The target is human MGME1, a nuclease that helps maintain mitochondrial DNA.

Target sequence: VPQNWFPIFNPERSDKPNASDPSVPLKIPLQRNVIPSVTRVLQQTMTKQQVFLLERWKQRMILELGEDGFKEYTSNVFLQGKRFHEALESILSPQETLKERDENLLKSGYIESVQHILKDVSGVRALESAVQHETLNYIGLLDCVAEYQGKLCVIDWKTSEKPKPFIQSTFDNPLQVVAYMGAMNHDTNYSFQVQCGLIVVAYKDGSPAHPHFMDAELCSQYWTKWLLRLEEYTEKKKNQ

The starting design is a helical minibinder of 88 residues: SPERLEEIIRKLEEAVKLFEEGKIEEALDILWEVLEELLELIEETGDPELYEILLRVMDALDLIDLGRPEEAIRILEEAIRRLEELIE

This is the structural model for those sequences.
Amino acid sequence: VPQNWFPIFNPERSDKPNASDPSVPLKIPLQRNVIPSVTRVLQQTMTKQQVFLLERWKQRMILELGEDGFKEYTSNVFLQGKRFHEALESILSPQETLKERDENLLKSGYIESVQHILKDVSGVRALESAVQHETLNYIGLLDCVAEYQGKLCVIDWKTSEKPKPFIQSTFDNPLQVVAYMGAMNHDTNYSFQVQCGLIVVAYKDGSPAHPHFMDAELCSQYWTKWLLRLEEYTEKKKNQ
Amino acid sequence: SPERLEEIIRKLEEAVKLFEEGKIEEALDILWEVLEELLELIEETGDPELYEILLRVMDALDLIDLGRPEEAIRILEEAIRRLEELIE
Repeated sequence: VPQNWFPIFNPERSDKPNASDPSVPLKIPLQRNVIPSVTRVLQQTMTKQQVFLLERWKQRMILELGEDGFKEYTSNVFLQGKRFHEALESILSPQETLKERDENLLKSGYIESVQHILKDVSGVRALESAVQHETLNYIGLLDCVAEYQGKLCVIDWKTSEKPKPFIQSTFDNPLQVVAYMGAMNHDTNYSFQVQCGLIVVAYKDGSPAHPHFMDAELCSQYWTKWLLRLEEYTEKKKNQ
Repeated sequence: SPERLEEIIRKLEEAVKLFEEGKIEEALDILWEVLEELLELIEETGDPELYEILLRVMDALDLIDLGRPEEAIRILEEAIRRLEELIE
């Protein structure tokens, strides 16, 4: 149970936009500062179980590919993820014309994988936008805020080489989503709130992506777990 | 500790029942708890049989994600039998 509870939702904010809201998605720039990012907090507070699984995976990959092969493999995975996110921002941006899109960026298995999801996404409110929780002192860069099947969601896009049909197989992804959500809901750069989350896992071979919808109750459950990880991170920094 | 092994067995039996009922996500929640408890017991005891059982539970998790739940159930039932032998 976290010692410093803080609510994920803001009762003073609506999840219904005003009709006069701008039609251009928000893109709040990320500011360099001394407070930790969501991903840094999660990376530095991995559980013993997570460390075990990661180390076992690493050892098996090094056995298969060699150390140099593993380094090249991880570099390629990072690059593919970056290109995937760039493509999605381009596709979802209402400001871009068809001639402004790189056609090679759109020709990937990952993009094919998410096509059926994108058909259900509308009302994009934010893209690649910074969030900050000034009270809890963390920062993040969320991928997307949009309606999915009529529900306003913080959407996080992931690539995976293994099928992840169940949210239980997505490790810390739900914590990342709720951390962004909680920060956005209390960030003065935003005038609305979001109570639902969506994790979309895309596949290189173009197989249909798996969406993992998180309603408000599920988000609250993961929020408690996020607060514990943030508390652990803070304690580790005090003891350095 | 026979008490902790008995609890792990009860959790695995519950997970198998939930898989048979089609309640996949609830069963997965239990399997991840079992994995965590097995890791703690392995750290405390160094028992190589518990490590082998851990690896089988991990195989079952993979099979569920691959859409092969009947095979996962058989592996979990084997894991239960191996744990019962450790108590005896």

The site has two parts. One is a mostly helical stretch of the target carrying K48, Q49, F52, L53 and R56. The other runs through loop and helix from K162 to F171. The binder faces them with its second and third helices. Every structure and outcome here comes from computation, and nothing has been measured.

## Mutant 1

Problem: Binder E25 rests against target Q168, and binder L66 against target P163. What do E25Q and L66Y do together?

Solution: Predicted affinity is about unchanged, and the starting design remains the running best. Both new side chains keep the old partners, which suggests that these contacts tolerate a lost charge and an added ring.

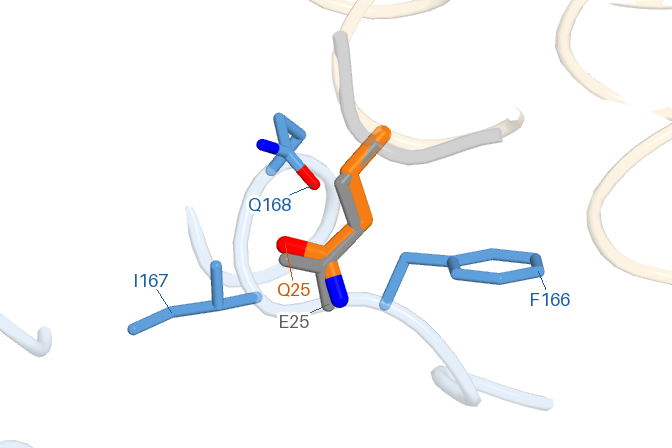
E25Q near target F166, I167 and Q168, with the old side chain gray, the new one orange and target residues blue. Only one of the repeated predictions is pictured each time, with dashes for its possible hydrogen bonds; only those that persist from model to model count as bonds in the text.

## Mutant 2

Problem: Binder L35, on helix 2, lies against target Q49, while D62, on helix 3, grazes target K162. How does the design fare with L35N and D62Q?

Solution: It is predicted to bind far worse and is dropped. The binder can no longer be placed reliably, so its new contacts are unknown. Losing a hydrophobic side chain at 35 or a negative charge near the lysine could each be responsible.

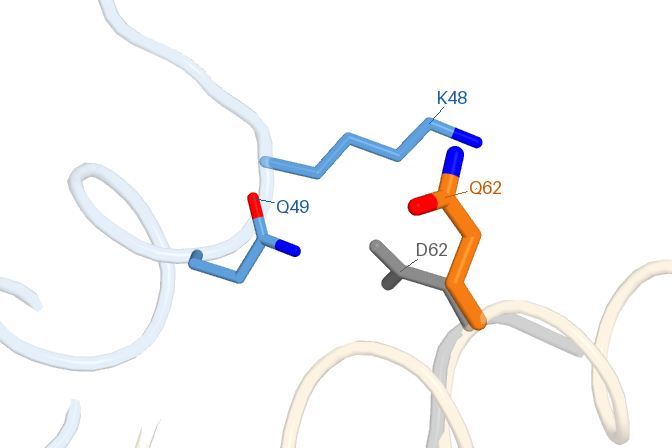
D62Q, with the old binder overlaid on the new pose and target K48 and Q49 drawn.

## Mutant 3

Problem: On helix 3, binder E52 has no lasting contact with the target, and L66 meets target P163. What follows from E52D with L66Y?

Solution: A slight predicted gain makes this the running best. Y66 still meets P163 and D52 finds no stable partner, so the contacts do not explain the difference.

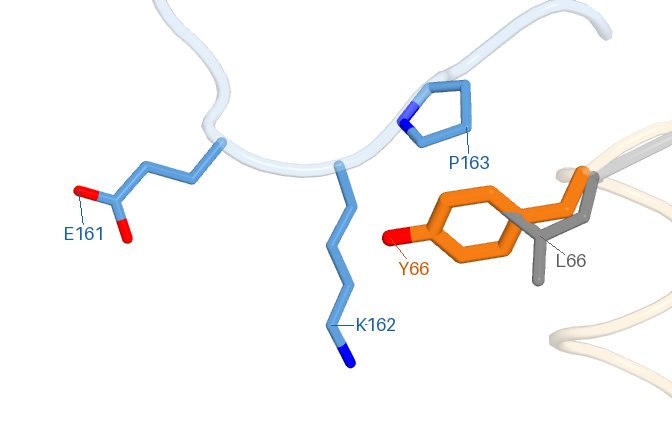
L66Y beside target E161, K162 and P163.

## Mutant 4

Problem: Binder E25 now touches target F166 and Q168, while D52 has no regular partner. What happens with E25S and the reversal D52E?

Solution: The modelled interface is about as good as before, and the running best stands. S25 hydrogen-bonds to Q168, including through the backbone, while E52 stays unengaged. The new bonds may simply offset the packing lost with the longer glutamate.

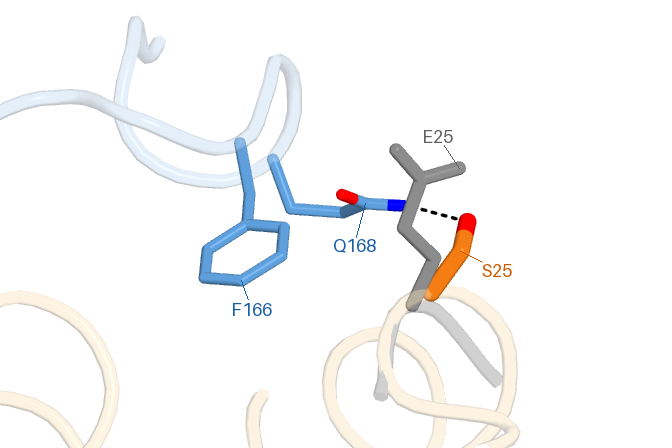
E25S beside target F166 and Q168.

## Mutant 5

Problem: Binder D65, on helix 3, leans on target P165 and hydrogen-bonds to S169. What is the effect of D65E, combined with D52E at the noncontacting position?

Solution: Predicted affinity decreases, and neither replacement is kept. E65 bonds to and presses against S169 but leaves P165, and binder D29 loses its hydrogen bond to target Q168. The longer acid probably fits this spot less well, although its effect is not isolated.

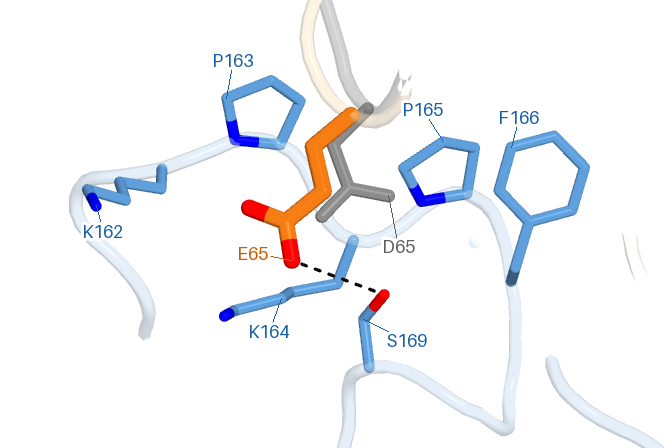
D65E with the target stretch from K162 to F166, and S169.

## Mutant 6

Problem: In the running best, L35 only brushes target Q49, M58 contacts target F52, L53 and R56, and L61 has no consistent partner. How do L35M, M58I and L61M change things?

Solution: The predicted gain is large, and all three enter the running best. M35 settles against Q49 and L53, I58 keeps F52 and L53 but releases R56, and M61 remains unengaged. Binder E36, L39 and L55 gain contacts with target Q49, K48 and F52, respectively. The reshaped hydrophobic surface seems to seat the target helix more closely, but no single replacement can take the credit.

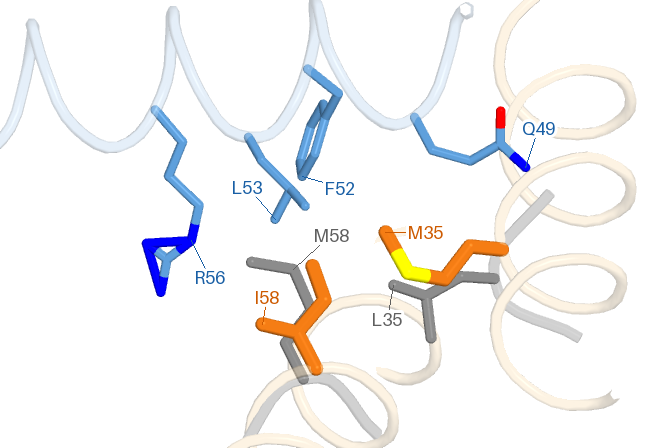
M58I and L35M among target Q49, F52, L53 and R56.

## Mutant 7

Problem: Binder E36, on helix 2, sits against target Q49. What does the shorter, neutral side chain of E36N do?

Solution: Predicted binding hardly moves, so E36 stays. N36 also reaches Q49, suggesting that this contact needs no charge.

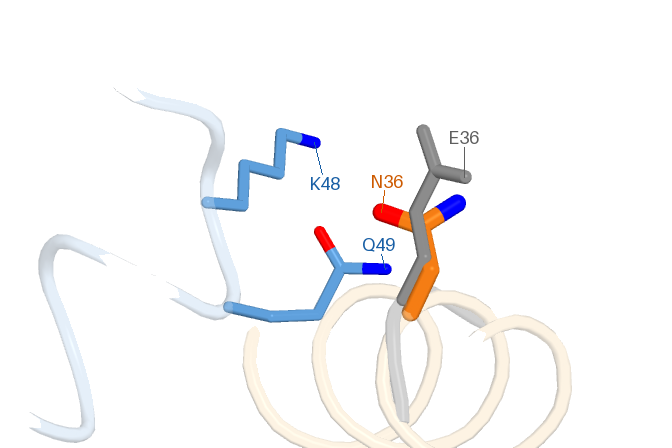
E36N next to target K48 and Q49.

## Mutant 8

Problem: Binder Y66 lies against target P163. How does Y66E, an acid in place of a ring, compare?

Solution: The two are about level by the score, and Y66 stays. E66 only skims P163, and binder E43 loses its salt bridge to target K48. Neither interaction appears decisive here.

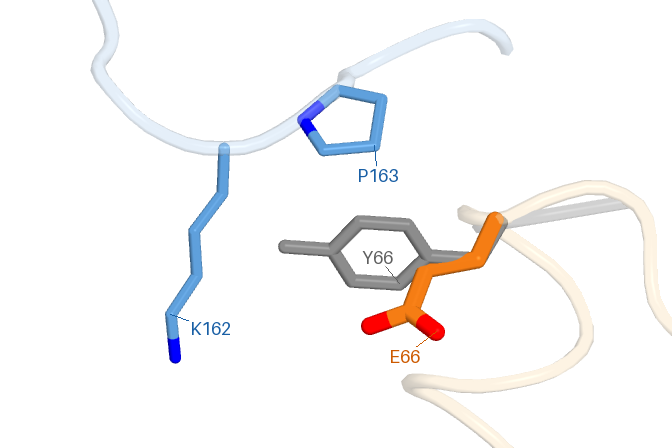
Y66E next to target K162 and P163.

## Mutant 9

Problem: On helix 2, binder I24 touches target F166, and L39 touches target K48, Q49 and F52. What comes of I24M and L39I, along with D52E outside the contact surface?

Solution: There is no clear predicted gain or loss, and the running best holds. M24 and I39 keep the same partners, E52 has none, and binder E40 now reaches K48. Similar hydrophobic side chains seem interchangeable in this setting.

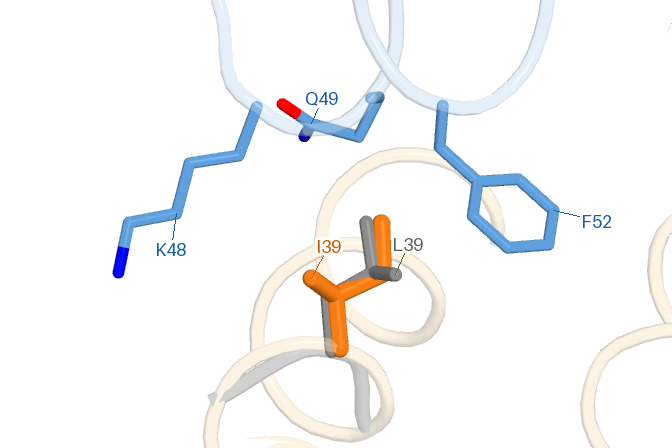
L39I facing target K48, Q49 and F52.

## Mutant 10

Problem: Binder L39 contacts target K48, Q49 and F52, M61 makes no persistent contact, and Y66 meets target P163. What do L39I, M61W and Y66E yield?

Solution: Predicted affinity stays about the same, so none is kept. I39 retains its partners, while W61 reaches target Q168 and hydrogen-bonds to S169. Binder D59 forms a salt bridge with target R56, and binder W32 and E40 gain target Q50 and K48, respectively. However, W32 loses a hydrogen bond to the backbone of Q168, and E66 nearly leaves P163. These changes may cancel out.

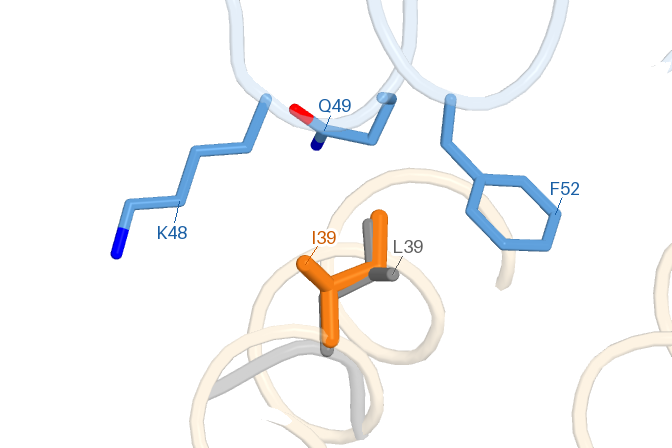
L39I with target K48, Q49 and F52 alongside.

## Mutant 11

Problem: Binder I24 meets target F166, L39 meets target K48, Q49 and F52, I58 meets target F52 and L53, and M61 lacks a partner. What is the result of I24M, L39I, I58V and M61W?

Solution: This mutant is predicted to bind better and becomes the running best. M24 and I39 preserve their contacts, and V58 touches only L53. W61 again engages Q168 and S169, with the same shifts at binder W32, E40 and D59 as in mutant 10. The smaller valine may help the interface accommodate the tryptophan, but this design also differs from mutant 10 at 24 and 66, so the credit belongs to the combination.

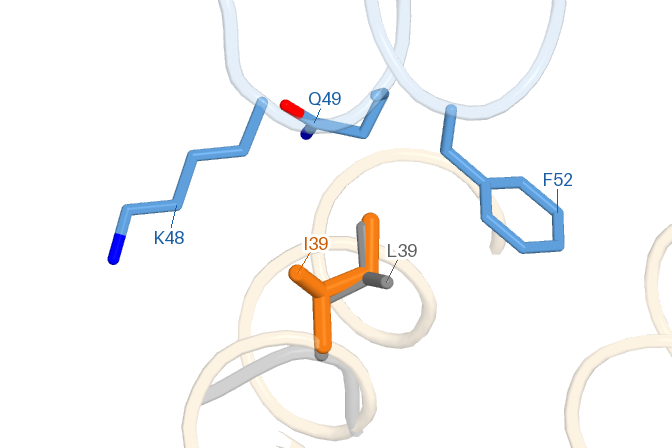
L39I shown against target K48, Q49 and F52.

## Mutant 12

Problem: Binder M35 spans target Q49 and L53. What does M35A do?

Solution: The modelled interface deteriorates, and M35 is retained. Alanine loses L53 and scarcely reaches Q49. This lone replacement points to a need for hydrophobic reach at 35, which also fits the result of the mutant carrying L35N.

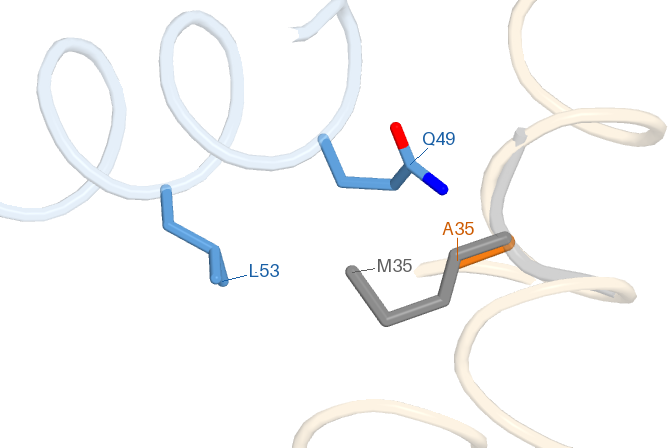
M35A near target Q49 and L53.

## Mutant 13

Problem: Binder M24 rests on target F166, D52 has no fixed partner, and Y66 rests on target P163. Where do M24I, D52L and Y66E leave the design?

Solution: It is slightly inferior by the score and is set aside. I24 keeps F166, L52 finds no partner, and E66 makes only glancing contact with P163. Reduced packing could contribute, but Y66E alone makes little difference in mutant 8, so the cause is uncertain.

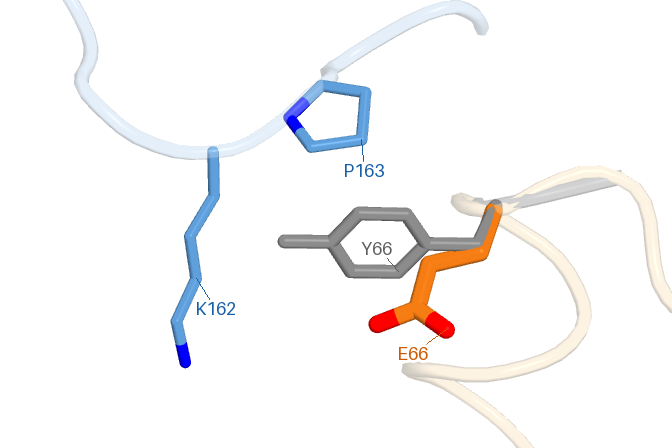
Y66E shown with target K162 and P163.

## Mutant 14

Problem: Binder M24 touches target F166, and Y51, on helix 3, touches target F52. What happens when M24F adds one ring and Y51V removes another?

Solution: The mutant is predicted to bind worse, and the running best is unchanged. F24 keeps F166, but V51 loses hold of F52. The salt bridges from binder D59 and D62 to target R56 and K162 also disappear. Lost aromatic packing at 51 is a plausible cause, though the bulk of F24 may matter too.

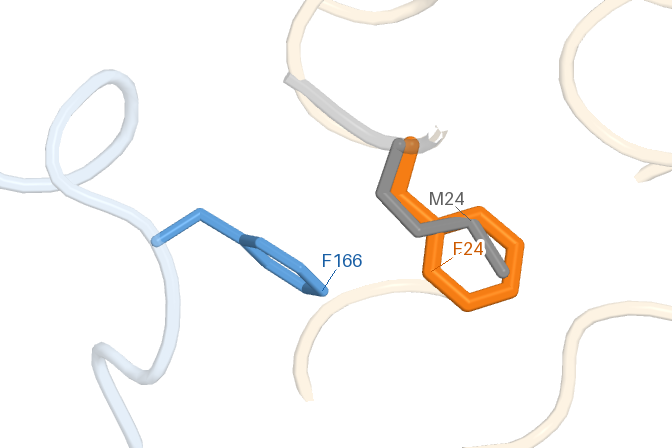
M24F beside target F166.

## What the target wants

The overall best is mutant 11, which is predicted to bind far better than the start and has a confidently modelled interface. It carries I24M, L35M, L39I, E52D, M58V, L61W and L66Y.

Final sequence: SPERLEEIIRKLEEAVKLFEEGKMEEALDILWEVMEELIELIEETGDPELYDILLRVVDAWDLIDYGRPEEAIRILEEAIRRLEELIE

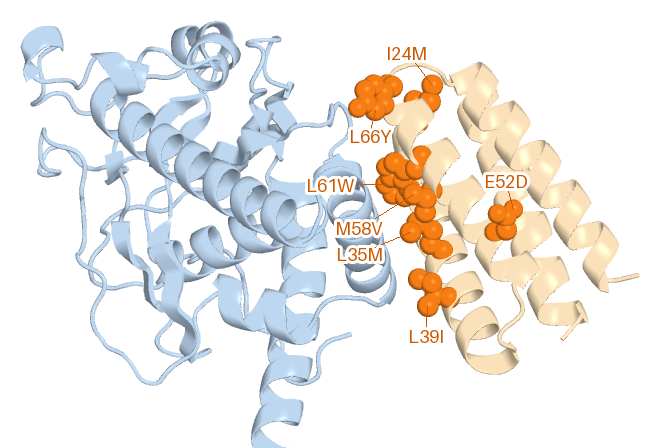
The whole final complex, with the target pale blue, the binder pale orange and side chains that differ from the start as orange spheres.

Against target Q49, F52 and L53, the predictions favor a hydrophobic binder face: W32, a long side chain such as methionine at 35, leucine or isoleucine at 39, L54, L55, a compact branched residue at 58 and probably an aromatic ring at 51. At the other part of the site, hydrophobic binder residues 24, 28 and 64 cover target F166, while W61, favored only in combination, reaches target Q168 and S169.

Acids complete the modelled interface. Binder E40 and E43 pair with target K48, D59 with R56, and D62 with K162, while D29 and D65 hydrogen-bond to target Q168 and S169. Binder positions 25, 36, 52 and 66 appear fairly tolerant.

The predictions argue most directly against a small side chain at 35. With less certainty, because each comes paired with another replacement, they also discourage a polar residue at 35, removing the charge at 62, lengthening D65, and trading the ring at 51 for one at 24.